The starting design is a helical minibinder of 89 residues, and its target is a (-)-germacrene D synthase-like protein from Lamiales.

Target sequence: MHQKELSDITQWWKALEFEKKLPFARDRLVECYFWILCVYFEPQYSLARKILTKVIATASTIDDIYDVYGTLDELKLFTDAIEMWDFSAGDQLPSYMQYFYKSLLDVYLEAERES

Starting design: QPFFYRNRRGAEALSAIFRYLRSPDPEARRRLFFRFARLFASILREFPDSLFDFVDFLFRQFRRYFRRRLDYRERFGRPSPAAAARRRQ

Structure prediction before any mutation:
């Protein structure tokens, strides 16, 4: 069960290609999965582990943008988009930020759909 | 005010998680991991609602967390020169 979960999450993460778009972003996906596994280890929590790993890993990549990569003006736009929280809110963002904003929304919507 | 306590603990947990993930030092990461795994597990186990309710709670905490990150940047500084140079490319 855990081996398939990690394989599925890894395939999802690889398809996003975050490290190509943010060269400073660290690949922390596997650490996030094992962190969540320490909290939710029972078989009935398979969906929770997969969803929460995606949530935390995606949010951590966005945190790198706030820490070192984004300019202040870009971060103001991104923060406003997060607060508006809808599909069109990303349109005002620089193109690379639109990608991460969409990825964040996609994980949120997956959680709503699968729950 | 039934949610005040959970919101405070949630924001603290997220701050701790991201500090853990940013740390370059493996020993510091290990210490932060165990400290915050217990706090996060406490919050998760006290959250009886659906998985989506917990995810929605996390995203509300992200909103607060990233607002604080922006406020800090406005008061105290800019990204490193290397990061700024790469963005200009």
């Amino acid at each position: 069960m855990h081996q398939k979960e990690l394989s599925d999450i890894t395939q999802w993460w690889k398809a996003l290609e975050f490290e190509k778009k943010l060269p400073f972003a660290r690949d922390r996906l596997v650490e996030c999965y094992f962190w969540i596994l320490c909290v939710y280890f029972e078989p009935q929590y398979s969906l929770a582990r997969k969803i929460l790993t995606k949530v935390i890993a995606t949010a951590s990549t966005i945190d790198d943008i706030y820490d070192v990569y984004g300019t202040l003006d870009e971060l103001k736009l991104f923060t406003d988009a997060i607060e508006m929280w809808d599909f069109s809110a990303g349109d005002q963002l620089p193109s690379y930020m639109q990608y991460f904003y969409k990825s964040l929304l996609d994980v949120y919507l997956e959680a709503e759909r699968e729950s | 005010q039934p949610f005040f306590y959970r919101n405070r603990r949630g924001a603290e947990a997220l701050s701790a998680i991201f500090r853990y993930l940013r740390s370059p030092d493996p020993e510091a990461r290990r210490r932060l991991f165990f400290r915050f795994a217990r706090l996060f597990a406490s919050i998760l186990r006290e959250f009886p609602d659906s998985l989506f309710d917990f995810v929605d709670f996390l995203f509300r905490q992200f909103r607060r967390y990233f607002r604080r990150r922006l406020d800090y940047r406005e008061r105290f500084g800019r990204p490193s020169p290397a990061a700024a140079a790469r963005r200009r490319q």

The binder's long third helix lays Leu51, Phe52, Phe59, Phe62 and Phe66 along a largely hydrophobic stretch of the target, with arginines reaching toward nearby acidic residues. Its first two helices gather around the target's Trp35 and Val39, and its fourth rests by the target's Val68 and Tyr69. Every structure and binding change here is computed from predicted interfaces, and none is measured.

Q: Binder Arg69 forms salt bridges with the target's Asp63 and Asp67 and lies against Tyr66 and Asp67. Does R69K weaken or strengthen binding?

A: Neither; predicted binding is steady. Lysine keeps both salt bridges and the contact with Tyr66, so a positive charge on a long side chain seems to be enough here. Arginine stays.

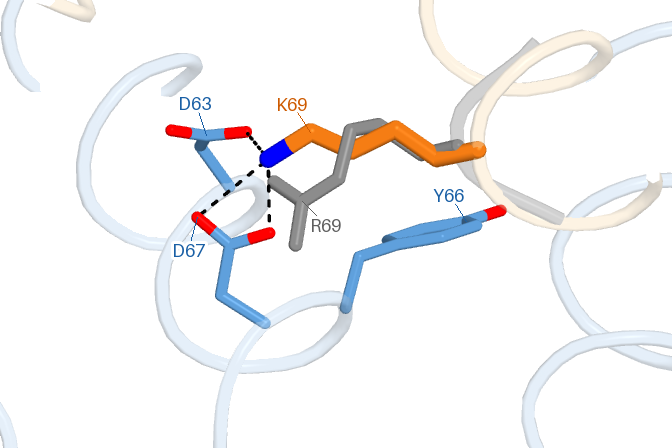
R69K beside target Asp63, Tyr66 and Asp67, with the old side chain in gray, the new one in orange and the target's residues in blue. Only one of the repeated predictions is pictured each time, with dashes for its possible hydrogen bonds; some don't hold up in repeat predictions, and the text doesn't count them.

Q: Binder Phe54 rests on the target's Leu52. Would switching to F54L improve our design?

A: No, it's predicted to be a lateral change. Leucine reaches the same partner, which suggests that this hydrophobic contact has no special need for a ring. We keep the starting design.

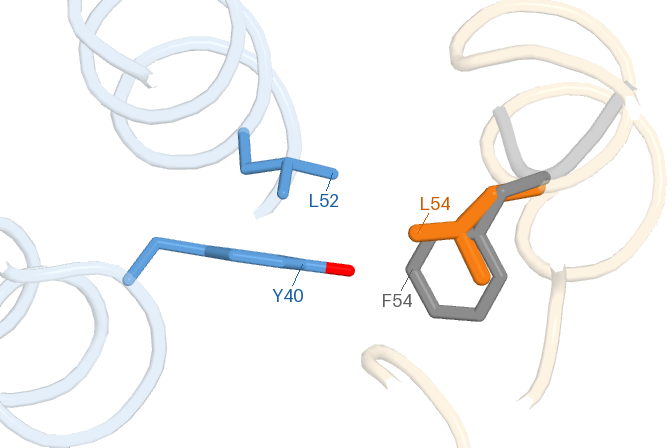
F54L with target Tyr40 and Leu52.

Q: Binder Ala41 sits against the target's Val39. Briefly: A41Y and binding?

A: No predicted effect. Tyrosine is much larger but still leans only on Val39, so the extra bulk apparently finds little more to hold. Alanine stays.

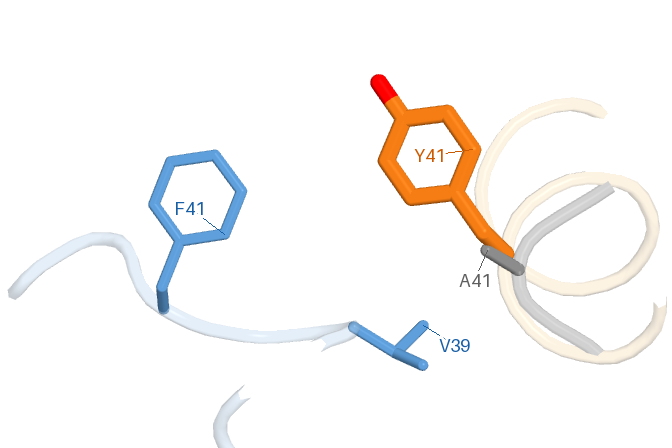
A41Y with target Val39 and Phe41.

Q: Binder Phe62 covers the target's Val55 and Ala59. Does F62H weaken or strengthen binding?

A: It weakens predicted binding. Histidine holds on to Ala59 but loses Val55. A smaller, more polar ring is probably a poor match for two side chains that offer no hydrogen-bonding partner, and the replacement is dropped.

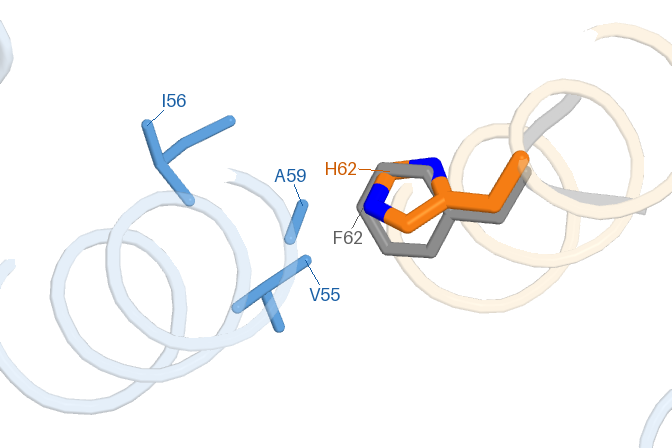
F62H with target Val55, Ile56 and Ala59.

Q: Binder Leu44 touches the target's Val39 and Tyr40. Would the L44N variant be an upgrade?

A: No, the prediction calls it a sideways move. Asparagine gives up Val39 but stays against Tyr40 and hydrogen-bonds to it. The polar gain may offset the hydrophobic loss, and leucine remains.

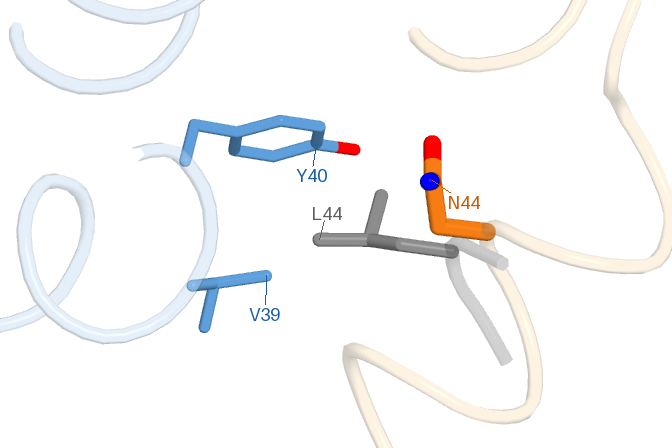
L44N with target Val39 and Tyr40.

Q: Binder Arg73 hydrogen-bonds to the target's backbone at Tyr66 and Gly70 and rests on Leu75. Briefly: R73I and binding?

A: No effect is predicted. Isoleucine cannot make those bonds and only grazes the target's Tyr66, Leu72 and Leu75. However, the binder's Arg78 picks up the bond to Gly70, which may cushion the loss. Arg73 stays.

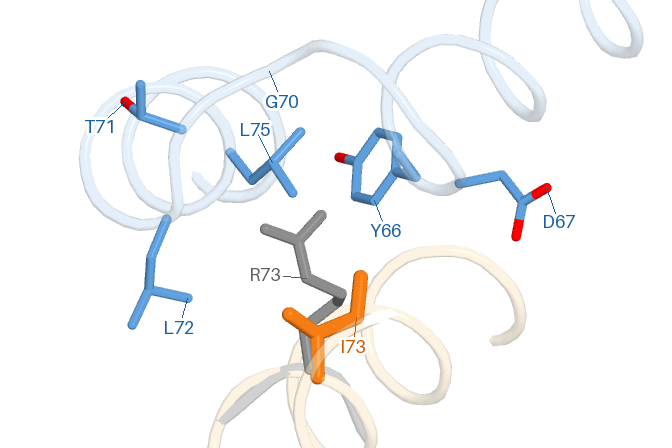
R73I with target Tyr66, Gly70, Leu72 and Leu75.

Q: Binder Leu14 just brushes the target's Ile56. Does L14I weaken or strengthen binding?

A: Neither; modelled binding holds level. Isoleucine makes no lasting contact, while the binder's Ile17 now reaches Ile56. There was probably little to lose at position 14, and the starting design still stands.

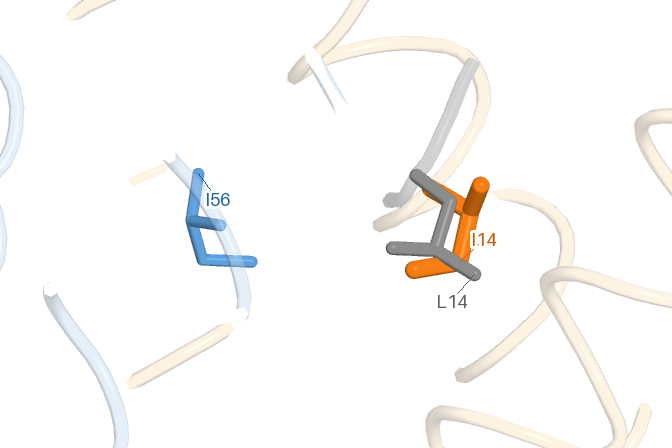
L14I with target Ile56.

Q: Binder Phe36 lightly touches the target's Trp35, and binder Ala83 sits on the target's Val68. Would F36R/A83F improve our design?

A: No, the pair is a lateral change in the prediction. Arg36 settles against Trp35, as arginine often does on aromatic rings, while Phe83 only skims Val68 and Tyr69. The two could cancel or both matter little, and neither is kept.

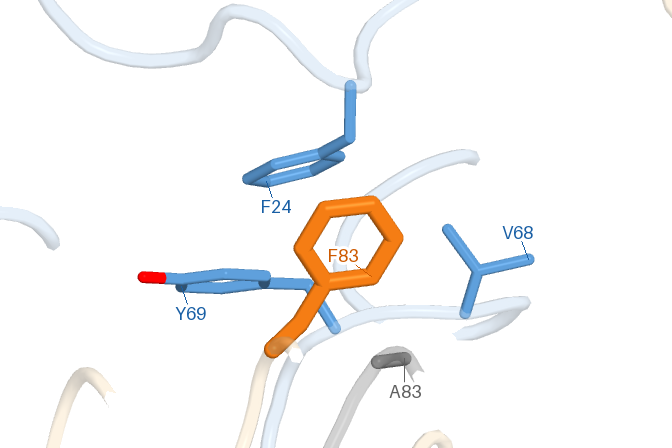
A83F with target Phe24, Val68 and Tyr69.

Q: Binder Ile17 leans on the target's Trp35. Briefly: I17F and binding?

A: It improves predicted binding. Phenylalanine keeps Trp35 and also reaches the target's Ile56 and Ser60, so the broad ring seems to fill a space between target helices. Elsewhere, the binder's Val55 and Leu58 both gain contact with the target's Val55. I17F is carried forward as the best design so far.

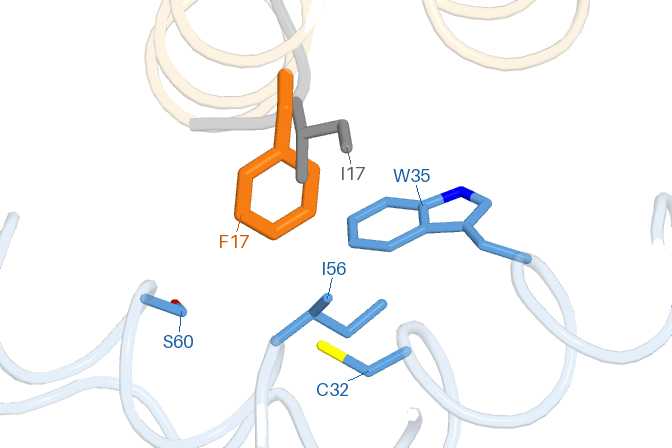
I17F with target Cys32, Trp35, Ile56 and Ser60.

Q: In this design, binder Tyr20 lies against the target's Glu31 and Trp35 and hydrogen-bonds to both, while binder Arg22 forms a salt bridge with the target's Asp63. Does Y20R/R22Q weaken or strengthen binding?

A: Predicted binding weakens. Neither new residue holds a stable contact, and the binder shifts on the target. Its Phe17 loses Ile56, its Phe18 loses Ala59 and Asp63, and its Arg29 pairs with Asp63 and Asp67. The first helix seems to lose its footing, though this round cannot divide the blame. Both replacements are dropped.

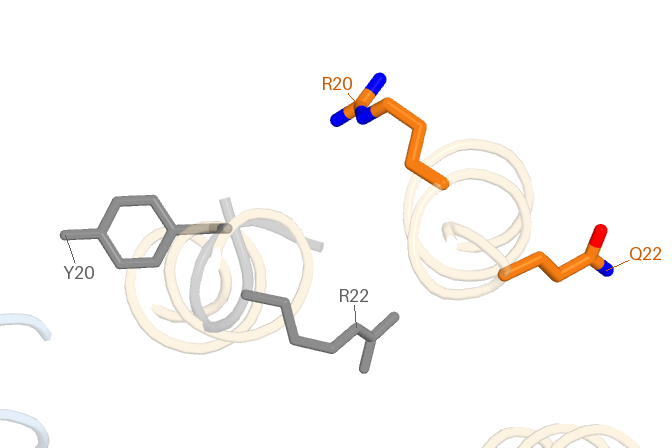
Y20R/R22Q, with the old binder laid onto the new pose and no target residue near enough to draw.

Q: Binder Arg73 still bonds to the target's backbone at Tyr66 and Gly70 and touches Leu75. Would trading the best design so far for its R73M variant help?

A: No, it's predicted to come out about even. Methionine lies against Tyr66 and Leu75, and the binder's Arg78 takes over both backbone bonds. As with isoleucine, that neighbor may be compensating. The replacement is not kept.

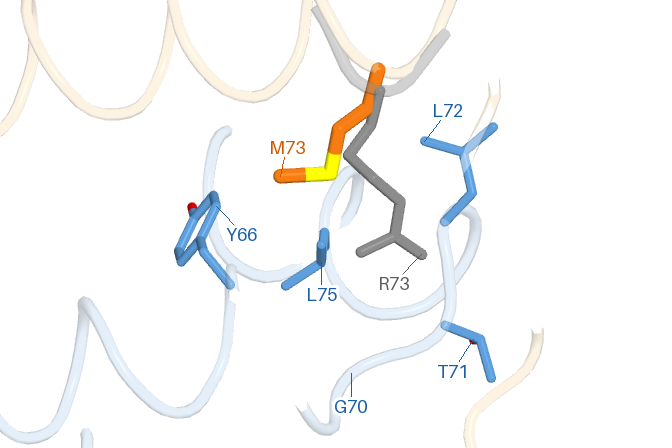
R73M with target Tyr66, Gly70 and Leu75.

Q: Binder Tyr20 both contacts and hydrogen-bonds to the target's Glu31 and Trp35. Briefly: Y20Q and binding?

A: It impairs predicted binding. Glutamine can form hydrogen bonds, yet like arginine it finds no steady partner here. Tyrosine's combination of a flat ring and a hydroxyl probably suits this spot, and its loss could explain at least part of the Y20R/R22Q result. Tyr20 stays.

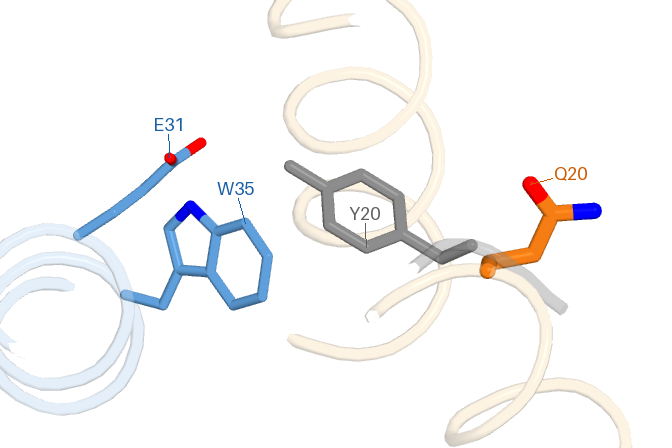
Y20Q with target Glu31 and Trp35.

Q: Binder Asp56 sits against the target's Tyr108 and hydrogen-bonds to it. Does D56E weaken or strengthen binding?

A: Neither; computed binding is steady. The longer glutamate loses the hydrogen bond but still touches Tyr108, which suggests that the bond contributes little. We keep aspartate.

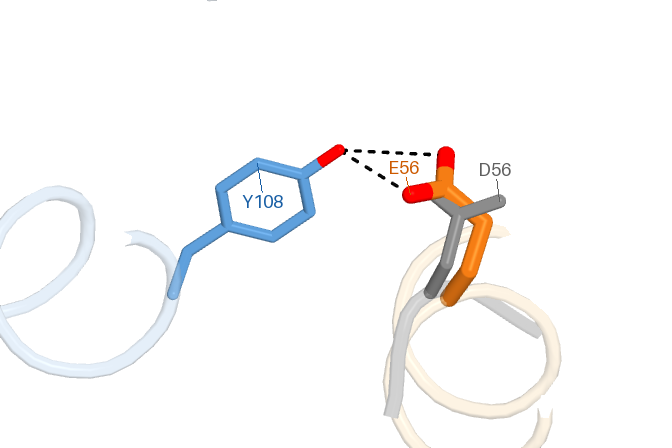
D56E with target Tyr108.

Q: Binder Leu21 nestles against the target's Arg28 and Ser60, with a backbone hydrogen bond to Arg28. Would L21Y improve on the best design so far?

A: No, it's a predicted setback. Tyrosine touches Arg28 and Trp35 but loses Ser60 and the hydrogen bond, and the binder's Val55 and Leu58 come off the target's Val55. The ring may be too bulky to sit as leucine does, so leucine stays.

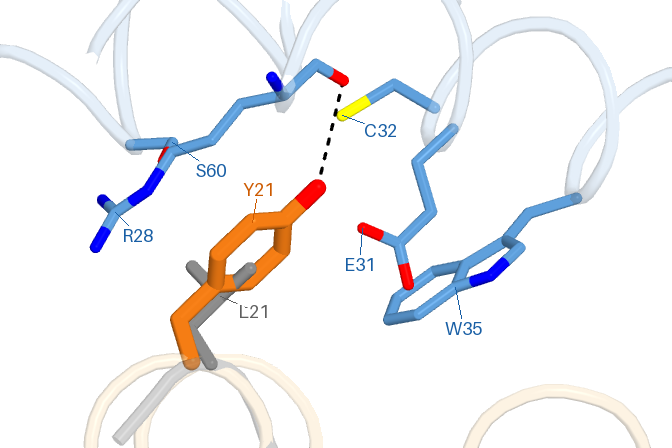
L21Y with target Arg28, Trp35 and Ser60.

Q: Binder Leu21 has those same contacts with the target's Arg28 and Ser60, while binder Ala41 now only grazes the target's Val39. Briefly: L21W/A41F and binding?

A: The pair impairs predicted binding. Trp21 keeps leucine's contacts and Phe41 rests on Val39, so the local contacts don't explain the decline. The binder's Val55 and Leu58 again lose the target's Val55. Bulk at position 21 is a plausible cause, given L21Y, but this round doesn't isolate it. Neither replacement is kept.

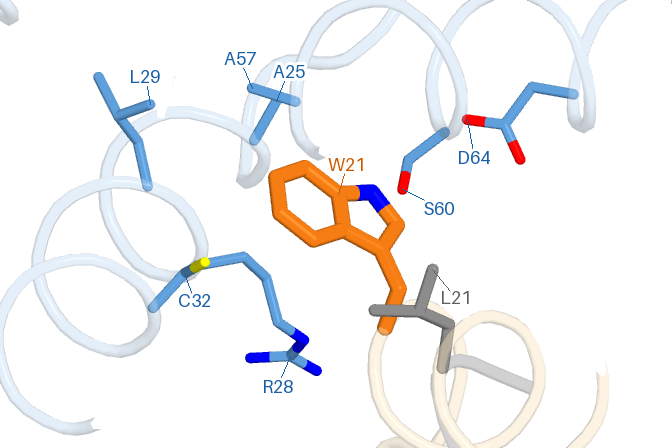
L21W with target Arg28, Cys32, Ser60 and Asp64.

Q: Binder Asp56 still touches and hydrogen-bonds to the target's Tyr108. Does D56Q weaken or strengthen binding?

A: Neither, according to the prediction. Glutamine preserves both interactions without a charge. Taken with D56E, this suggests that neither the charge nor the hydrogen bond is essential here. Aspartate remains.

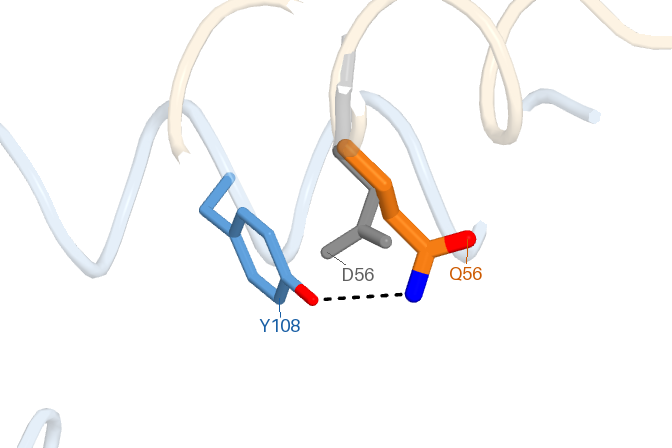
D56Q with target Tyr108.

Q: Binder Phe17 spans the target's Trp35, Ile56 and Ser60. Would the F17L variant serve us better?

A: No, the prediction marks a step back. Leucine touches only Ile56, where the original isoleucine touched only Trp35. Both are hydrophobic, but it apparently takes the larger ring to reach the two sides at once. Phe17 stays.

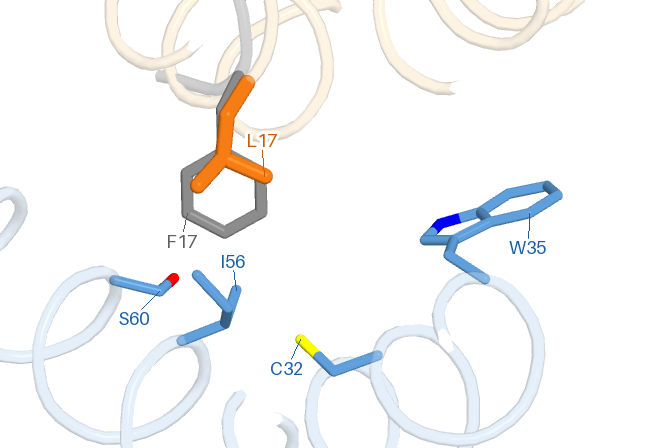
F17L with target Trp35, Ile56 and Ser60.

Q: Binder Ala41 grazes the target's Val39, and binder Arg73 bonds to the target's backbone at Tyr66 and Gly70 while resting on Leu75. Briefly: A41K/R73Y and binding?

A: The pair improves predicted binding. Lys41 lies against Val39, presumably through its hydrocarbon stem. Tyr73 keeps Leu75 and the bond to Tyr66, while the binder's Arg78 bonds to the backbone at Tyr66 and Gly70. The binder's Ala84 also meets the target's Asp67, although Arg69 loses its salt bridge there.

Arg78 stepped in after R73M too, without a predicted gain, so the benefit may come from having its bonds and tyrosine's together. Neither replacement was tried alone, so neither can claim the credit. Both are carried forward.

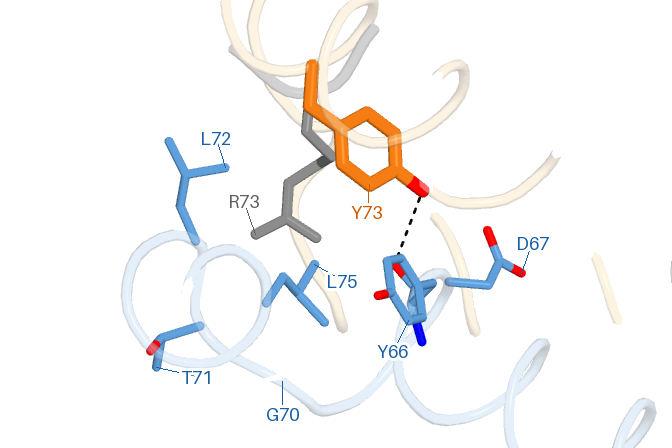
R73Y with target Tyr66, Gly70 and Leu75.

The best design overall is I17F/A41K/R73Y, which has a confidently predicted interface and is predicted to bind far better than the starting design.

Final design: QPFFYRNRRGAEALSAFFRYLRSPDPEARRRLFFRFARLFKSILREFPDSLFDFVDFLFRQFRRYFRRRLDYYERFGRPSPAAAARRRQ

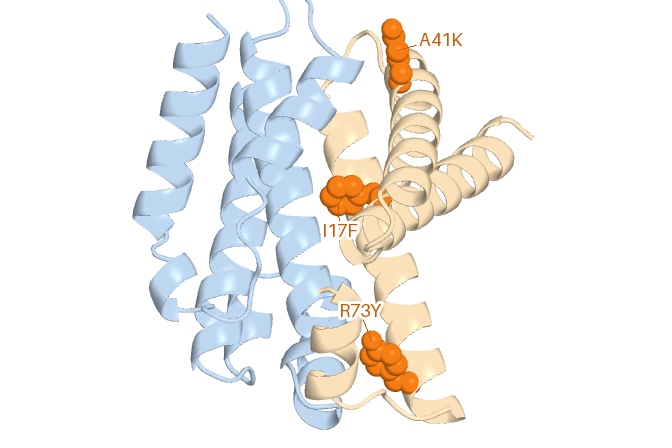
The whole final complex, with the target in pale blue, the binder in pale orange and the side chains that differ from the start as orange spheres.

For this target, the predictions favor a well-fitted first helix: phenylalanine at binder position 17 to span the target's Trp35 and Ile56, tyrosine at 20 to engage Glu31 and Trp35, and leucine at 21 against Arg28 and Ser60. On the third helix, they favor Phe62 over histidine against the target's Val55 and Ala59. The binder's Leu51, Phe52, Phe59 and Phe66 extend that hydrophobic face, and its Arg67 pairs with the target's Asp80 and Glu83, though none of these was varied.

Arginine and lysine do about equally well at binder position 69, near the target's Asp63. Lys41 and Tyr73 are favored as a pair, and positions 14, 44, 54 and 56 tolerate the replacements tried. The predictions argue against smaller aliphatic side chains at 17, flexible polar ones at 20, bulky rings at 21 and a polar ring at 62.